Q: What surface does this 66-residue minibinder cover on its target, ribosomal RNA large subunit methyltransferase H from Saprospiraceae?

Target: MKVHLWAMGASSDEWISEGEKLYVRRIERYMPFEYKCIQPGKSSSDKLKVLSAEASWLQQQFETTPSKIILLDEKGPQLTSEQFSKRLEKWRQGSHKRLVFLIGSAYGYEERVYKMADETLGLSLMTLPHQICRLVFLEQMYRACTILRGESYHHE

Starting binder: MTLEDLRAVIESGNEELMMLAITFMLTSKTAEDTGNPEDAEDFKKYAEKVLKRLRKKLAEEKKKKQ

Predicted structure:
Amino acid sequence: MKVHLWAMGASSDEWISEGEKLYVRRIERYMPFEYKCIQPGKSSSDKLKVLSAEASWLQQQFETTPSKIILLDEKGPQLTSEQFSKRLEKWRQGSHKRLVFLIGSAYGYEERVYKMADETLGLSLMTLPHQICRLVFLEQMYRACTILRGESYHHE
Amino acid sequence: MTLEDLRAVIESGNEELMMLAITFMLTSKTAEDTGNPEDAEDFKKYAEKVLKRLRKKLAEEKKKKQ
Repeated sequence: MKVHLWAMGASSDEWISEGEKLYVRRIERYMPFEYKCIQPGKSSSDKLKVLSAEASWLQQQFETTPSKIILLDEKGPQLTSEQFSKRLEKWRQGSHKRLVFLIGSAYGYEERVYKMADETLGLSLMTLPHQICRLVFLEQMYRACTILRGESYHHE
Repeated sequence: MTLEDLRAVIESGNEELMMLAITFMLTSKTAEDTGNPEDAEDFKKYAEKVLKRLRKKLAEEKKKKQ
């Protein structure tokens, strides 16, 4: 099962984006992994247009390919790094073709996206800026990878 | 780093670069602690590059205010 991180919104600034690529390359050593920023349609200051375009794009993706969908939301349950690593393994053992983590834009999510999601996950009790969420999630994913390799090694 | 440095980072809008450097150093420590020294060195080197650029940007902001 391929793991995806889809961040709604524009790509990060060059310096941040290069660092994100380093995380991706290192996570790929442990599992098939993709990170991308999704900005469907034209840029707009109209919050409702942006949210609608994002939701429509996501709906089409999930209608064409069976996906396990985890929505990053500050109201979602918070896990320790060990709990996240164990939950990640359980999600990856499912029958879906993809495991998809979603990070919303600064506007959050349209209601359709909440209805599509299978689960929610919180990174912090406090609201994080969406670009910080991207970095924190990538770091936590890498950490989960190292924990799972260590657990597998220690069980031998 | 002083509180004045941290305030200057925030006031100049450079907090994302600071967070990037901190996150890379955290990852470097995780990699070291879990037996991945090559990763640890890579993340540390990139954190050092980001910090160097951050210091340069803060010095440029000071010159503009003077």

A: The binder's second and third helices lie across a mostly helical face. One stretch of the target supplies Trp15, Leu22, Tyr23 and Arg26, and another supplies Ile132, Leu135, Tyr142 and Arg143, so the surface mixes greasy patches with charges. All structures and effects on binding here are computed by structure prediction, and none is measured.

Q: As a first step, does E15Q reduce the binder's affinity for the target?

A: No, predicted affinity seems steady. Neither Glu15 nor Gln15, in the binder's second helix, makes a lasting contact with the target, so the charge appears to matter little. The starting sequence stays.

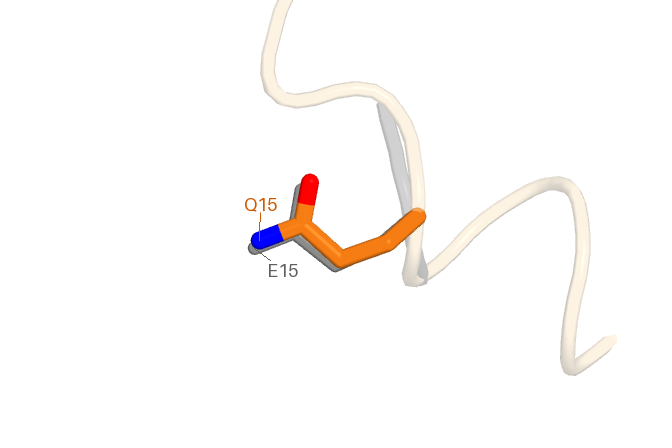
The E15Q swap, with the old side chain gray and the new one orange; target residues, blue in these close-ups, are too distant to be drawn here. Each close-up shows one of several predicted models, with close polar atoms joined by dashes; the text goes by what most predictions agree on, which may be fewer bonds.

Q: Does T30W make this binder stickier to the target?

A: Yes, it is predicted to be stickier. Thr30, in the second helix, touches and hydrogen-bonds to the target's Arg143. Trp30 still lies against Arg143, but also reaches Ile147 and hydrogen-bonds to Thr146. The large ring probably helps by covering more surface. T30W is carried forward.

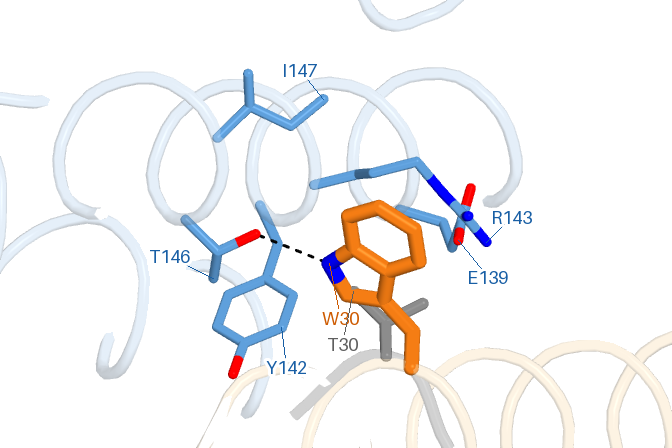
T30W beside the target's Arg143, Thr146 and Ile147.

Q: Does the F43Y variant gain or lose affinity compared with the best design so far?

A: It loses a great deal of predicted affinity. Phe43, in the binder's third helix, nestles among the target's Leu22, Tyr23, Arg26 and Tyr142. With tyrosine, no reliable binding arrangement emerges. The added hydroxyl may lack room or a partner there. Phe43 stays.

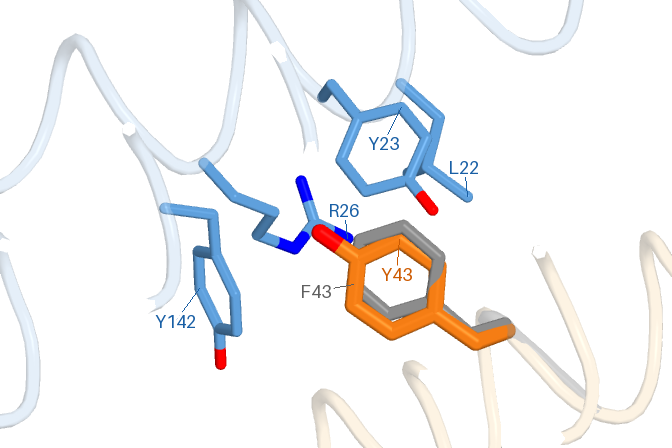
F43Y laid onto the earlier design's pose, among the target's Leu22, Tyr23, Arg26 and Tyr142.

Q: What does T27S do to affinity?

A: Nothing meaningful; computed affinity holds steady. Thr27, in the second helix, hydrogen-bonds to the target's Tyr23 and touches both it and Tyr142. Serine keeps the Tyr23 contacts and gives up Tyr142, suggesting that threonine's methyl group adds little in this pose. The swap is not adopted.

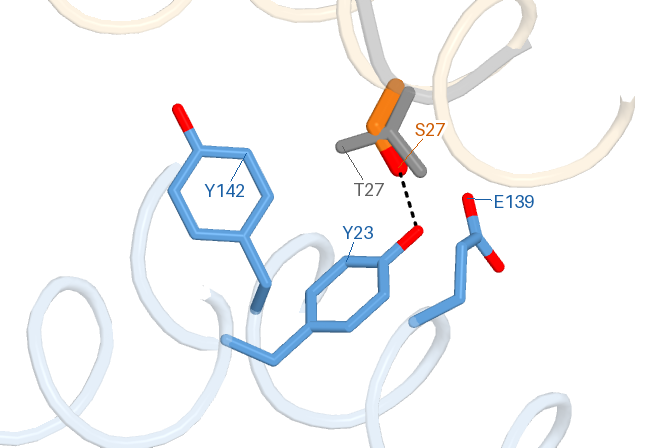
T27S with the target's Tyr23, Glu139 and Tyr142.

Q: In which direction does L20Y/K29R shift affinity?

A: Upward; predicted affinity rises. Both positions are in the second helix. Leu20 touches the target's Trp15, Ile16 and Leu135, whereas Tyr20 rests on Trp15 alone. The binder shifts, bringing its Met19 and Thr23 onto Trp15 too, and Met19 onto the target's Pro129. Position 29 has no persistent contact as lysine or arginine. Gathering around the Trp15 ring may be the benefit, but this step cannot separate the swaps. Both are kept.

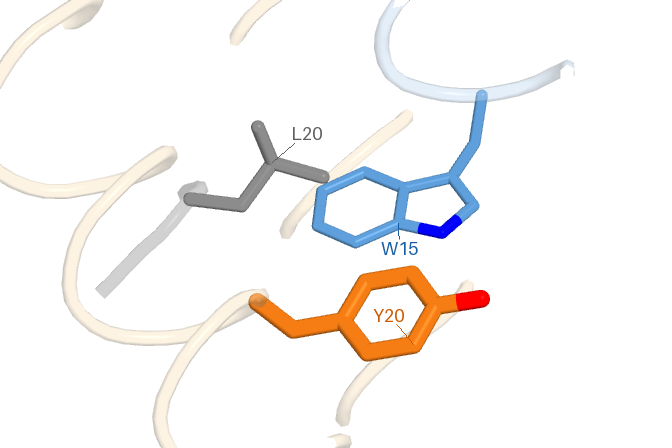
L20Y beside the target's Trp15, with the old binder laid onto the new pose.

Q: Does R53Q reduce affinity?

A: Yes, modelled affinity decreases. Arg53, in the third helix, lies against the target's Trp15 and forms a salt bridge with Glu18. Glutamine still touches Trp15 but has no charge for the bridge. The pose also moves, taking the binder's Met19 and Thr23 off Trp15. Arginine seems to help hold this end in place, and it stays.

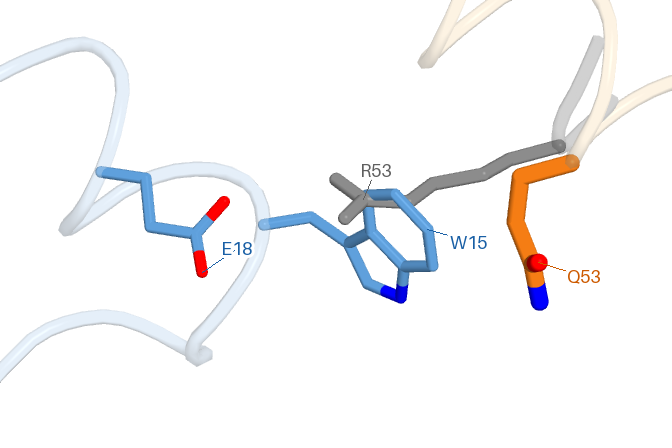
R53Q with the target's Trp15 and Glu18.

Q: Does L26Y/A31T make the binder stickier?

A: No, it is predicted to be far less sticky. In the second helix, Leu26 only grazes the target's Ile132 and Val136, and Ala31 has no lasting target contact. The variant has no dependable pose. Tyrosine might crowd the interface, or the branched threonine might disturb the helix, but neither can be singled out. Both are dropped.

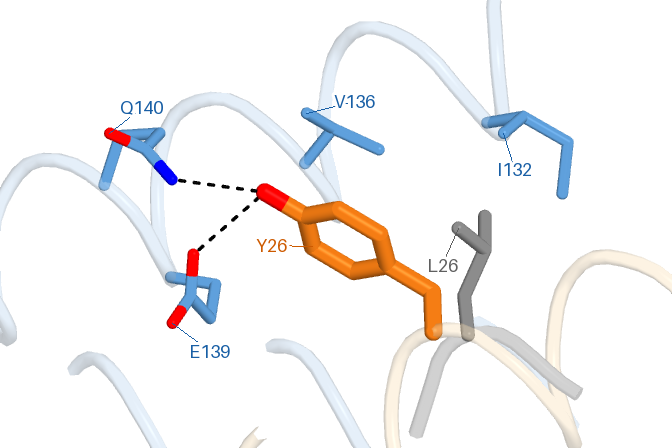
L26Y near the target's Ile132, Val136, Glu139 and Gln140.

Q: Does D33N gain or lose affinity against the best design so far?

A: It loses heavily in the prediction. Asp33, at the end of the second helix, forms a salt bridge with the target's Arg143 and a backbone hydrogen bond with His154. Asparagine is nearly the same shape but neutral, and the model cannot place this variant with confidence. That points to the negative charge as an anchor. Asp33 stays.

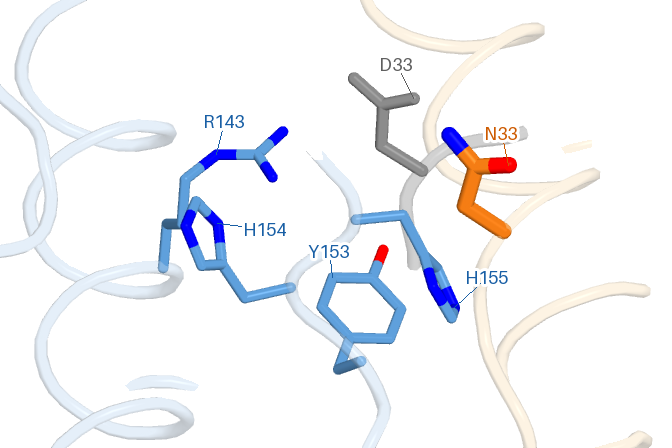
D33N with the target's Arg143, Tyr153 and His154.

Q: What does T34I do to affinity?

A: It lowers the predicted affinity. Thr34, in the loop between the binder's second and third helices, rests against the target's Tyr142. Isoleucine touches Tyr153 instead, and the binder's Phe43 also loses touch with Tyr142. A larger, greasier side chain seems to disturb the fit around that ring, so Thr34 is retained.

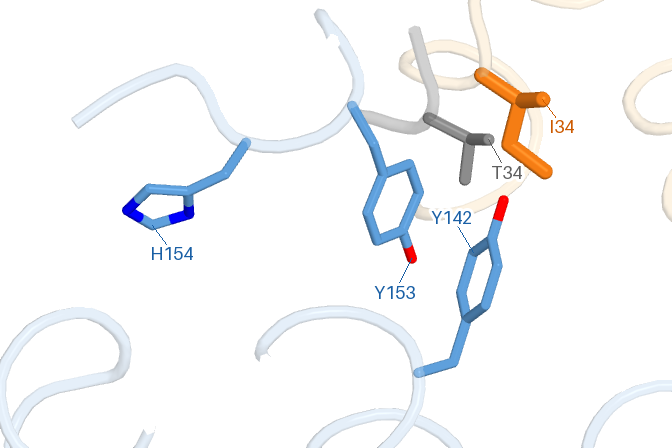
T34I with the target's Tyr142, Tyr153 and His154.

Q: Which way does E32W shift affinity?

A: Downward; affinity is expected to drop. Neither Glu32 nor Trp32, late in the second helix, holds a contact with the target, so any effect looks indirect. Some contacts form elsewhere, but the binder's Trp30 leaves the target's Leu135 and Val136, and Asp33 loses its salt bridge to Arg143. Those losses may explain the drop. Glu32 stays.

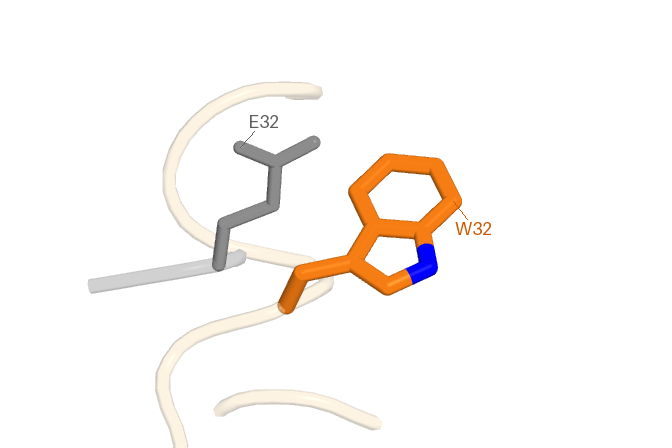
E32W with the old binder laid onto the new pose and no target residue near enough to draw.

Q: Does Y20M reduce affinity?

A: Yes, computed affinity falls sharply. The binder's Tyr20 lies on the target's Trp15, while methionine settles against Ile16, Ile132 and Leu135. The pose shifts, and the binder's Met19 and Thr23 leave Trp15 as well. Methionine behaves much like the original leucine, which suggests that the aromatic ring supports the arrangement around Trp15. Touching more residues is no advantage here, and Tyr20 stays.

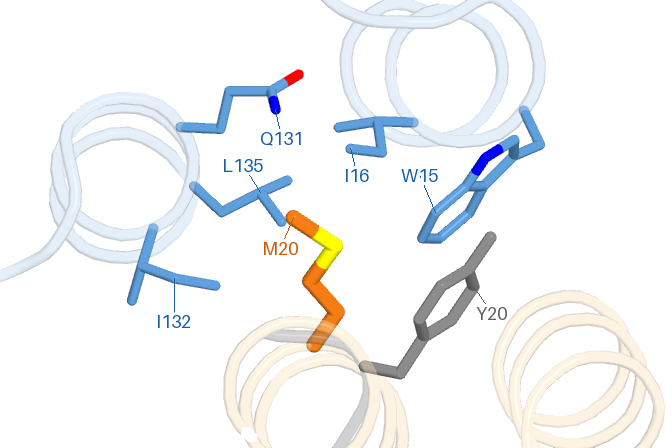
Y20M with the target's Trp15, Ile16, Ile132 and Leu135, the old binder laid onto the new pose.

Q: Does F43Y, made on the present best design, make the binder stickier?

A: No, it is again predicted to be much less sticky. The binder's Phe43 still sits among the target's Leu22, Tyr23, Arg26 and Tyr142, and tyrosine again leaves the binding mode unresolved. The hydroxyl seems unwelcome in both backgrounds, so the swap is discarded.

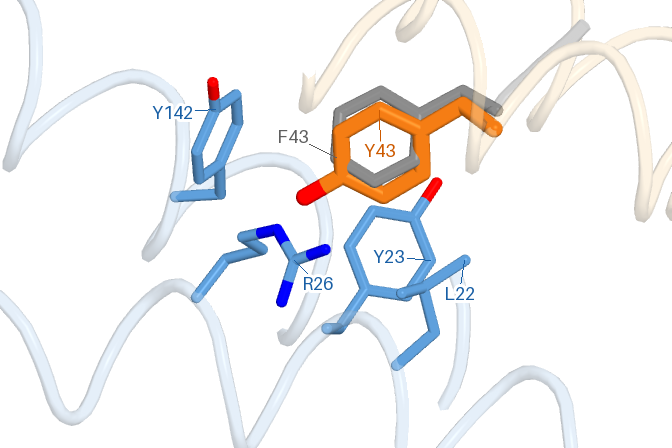
F43Y among the target's Leu22, Tyr23, Arg26 and Tyr142.

Q: Does F43W gain or lose affinity?

A: It loses predicted affinity by a wide margin. No trustworthy pose replaces the one in which the binder's Phe43 fills this pocket. Tryptophan is aromatic too, but its double ring is plausibly too bulky for the space between the target's Tyr23 and Tyr142. Phe43 remains.

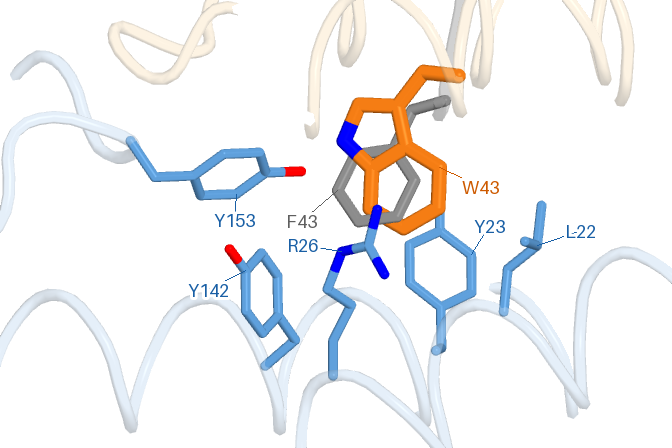
F43W with the target's Leu22, Tyr23, Arg26, Tyr142 and Tyr153.

Q: What does F43M/K49Y do to affinity?

A: It lowers it in the model. In the third helix, Met43 keeps phenylalanine's contacts with the target's Leu22 and Tyr23 but misses Arg26 and Tyr142. Lys49 forms a salt bridge with the target's Glu18, which Tyr49 trades for contact with Trp15. Either the emptier pocket or the missing bridge could be responsible. Neither swap is kept.

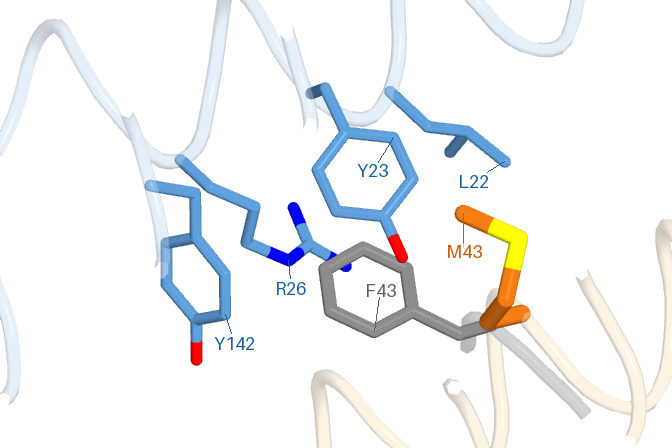
F43M with the target's Leu22, Tyr23, Arg26 and Tyr142.

Q: In which direction does F43L shift affinity?

A: Steeply downward, by prediction. With leucine, the binder finds no convincing placement against the pocket lined by the target's Leu22, Tyr23, Arg26 and Tyr142. Being hydrophobic is evidently not enough. Since larger and smaller replacements all fare worse, the pocket probably suits the size and flat shape of Phe43, which stays.

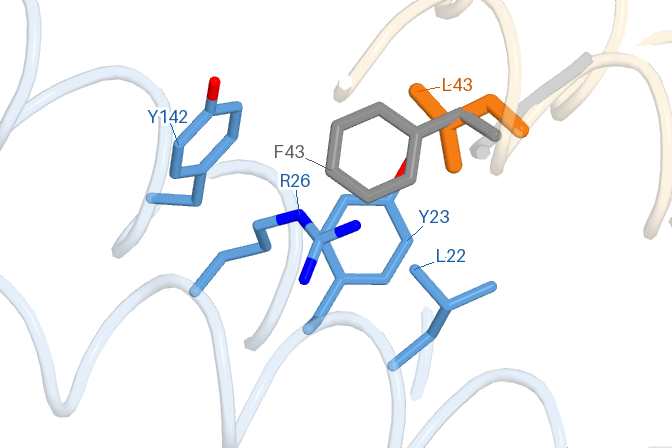
F43L amid the target's Leu22, Tyr23, Arg26 and Tyr142.

Q: Does W30S reduce affinity?

A: No, predicted affinity increases. By now the binder's Trp30 lies against the target's Tyr23, Leu135, Val136 and Glu139, away from where it first sat. Ser30 touches and hydrogen-bonds to Tyr23 and Tyr153, and the binder's Thr23 and Leu26 come against the target's Leu135, although some contacts with Tyr142 lapse. The best residue here seems to depend on the pose: bulk helps beside Ile147, while a small hydroxyl suits the spot beside Tyr23. W30S is carried forward.

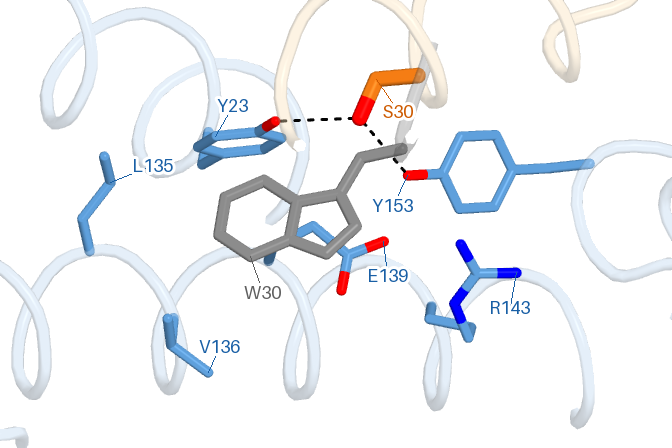
W30S with the target's Tyr23, Leu135, Val136, Glu139 and Tyr153.

Q: Does G35K make the binder stickier?

A: Yes, stickier according to the model. Gly35, in the binder's loop, just brushes the target's Ser152. Lys35 lies along Glu151, Ser152 and Tyr153 and makes a backbone hydrogen bond with Glu151. Nearby, the binder's Asp33 gains a backbone bond to Tyr153 and Thr34 hydrogen-bonds to Tyr142, while Ser30 lets go of Tyr153. No salt bridge to Lys35 appears, so the gain probably comes from the two loops fitting more closely. G35K is kept.

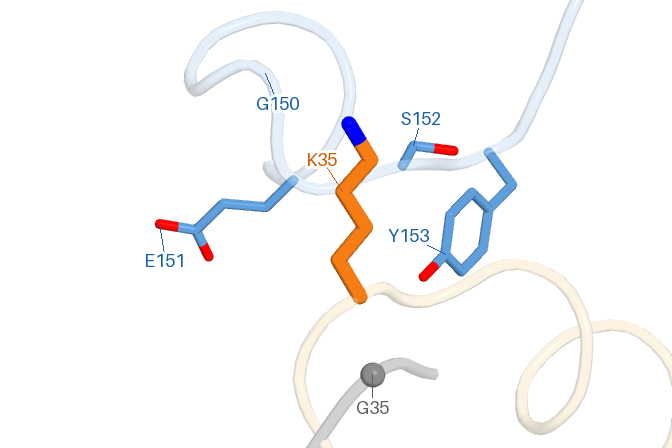
G35K alongside the target's Gly150, Glu151, Ser152 and Tyr153.

Q: Does T27S/R53Q gain or lose affinity compared with the best design so far?

A: It loses predicted affinity. The binder's Thr27 rests on the target's Tyr23, which serine scarcely reaches. Arg53 lies on the target's Trp15, but glutamine makes no lasting contact, and the binder's Val50 leaves Trp15 too. The earlier single swaps make R53Q the likelier cause, though they come from different backgrounds. Neither is adopted.

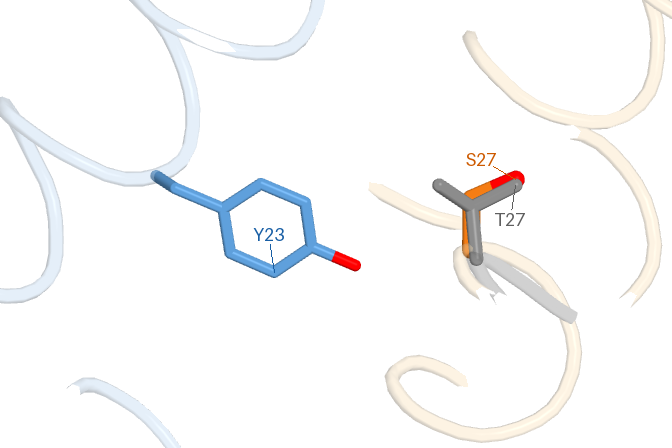
T27S beside the target's Tyr23.

Q: Which design comes out best overall?

A: The one carrying L20Y/K29R/T30S/G35K. It has a confidently modelled interface and is predicted to bind far better than the start.

Final binder: MTLEDLRAVIESGNEELMMYAITFMLTSRSAEDTKNPEDAEDFKKYAEKVLKRLRKKLAEEKKKKQ

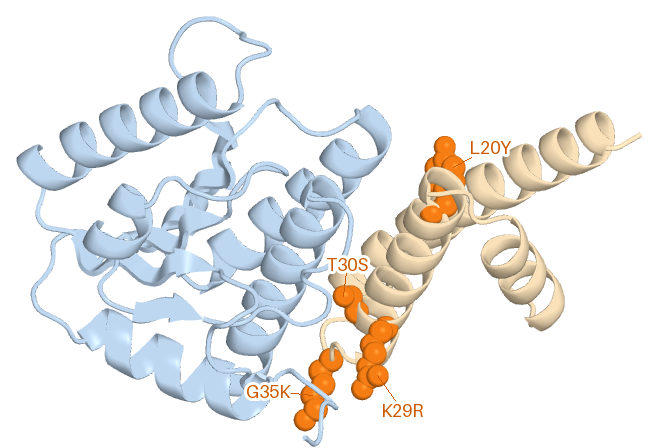
The final complex, with the target pale blue, the binder pale orange and side chains that differ from the start as orange spheres.

Q: What does this target want from a binder?

A: The predictions favor a cluster around the target's Trp15, with an aromatic Tyr20 on the binder joined by Met19, Thr23, Val50 and the long, positive Arg53. In the middle they favor phenylalanine at binder position 43, against the target's Leu22, Tyr23 and Tyr142, and, in the final pose, a small hydroxyl side chain at 30 to bond with Tyr23. At the other end they favor a negative Asp33 facing the target's Arg143, a small polar Thr34 at Tyr142, and Lys35 along the loop from Glu151 to Tyr153. The binder's Asp39 and Asp42 also pair with the target's Arg26, and Lys49 with Glu18, though no step isolates their worth.

The predictions argue against replacing the binder's Phe43, neutralizing Asp33 or Arg53, putting methionine at 20 or isoleucine at 34, and combining L26Y with A31T. They also disfavor tryptophan at 32, even though that position makes no steady contact with the target.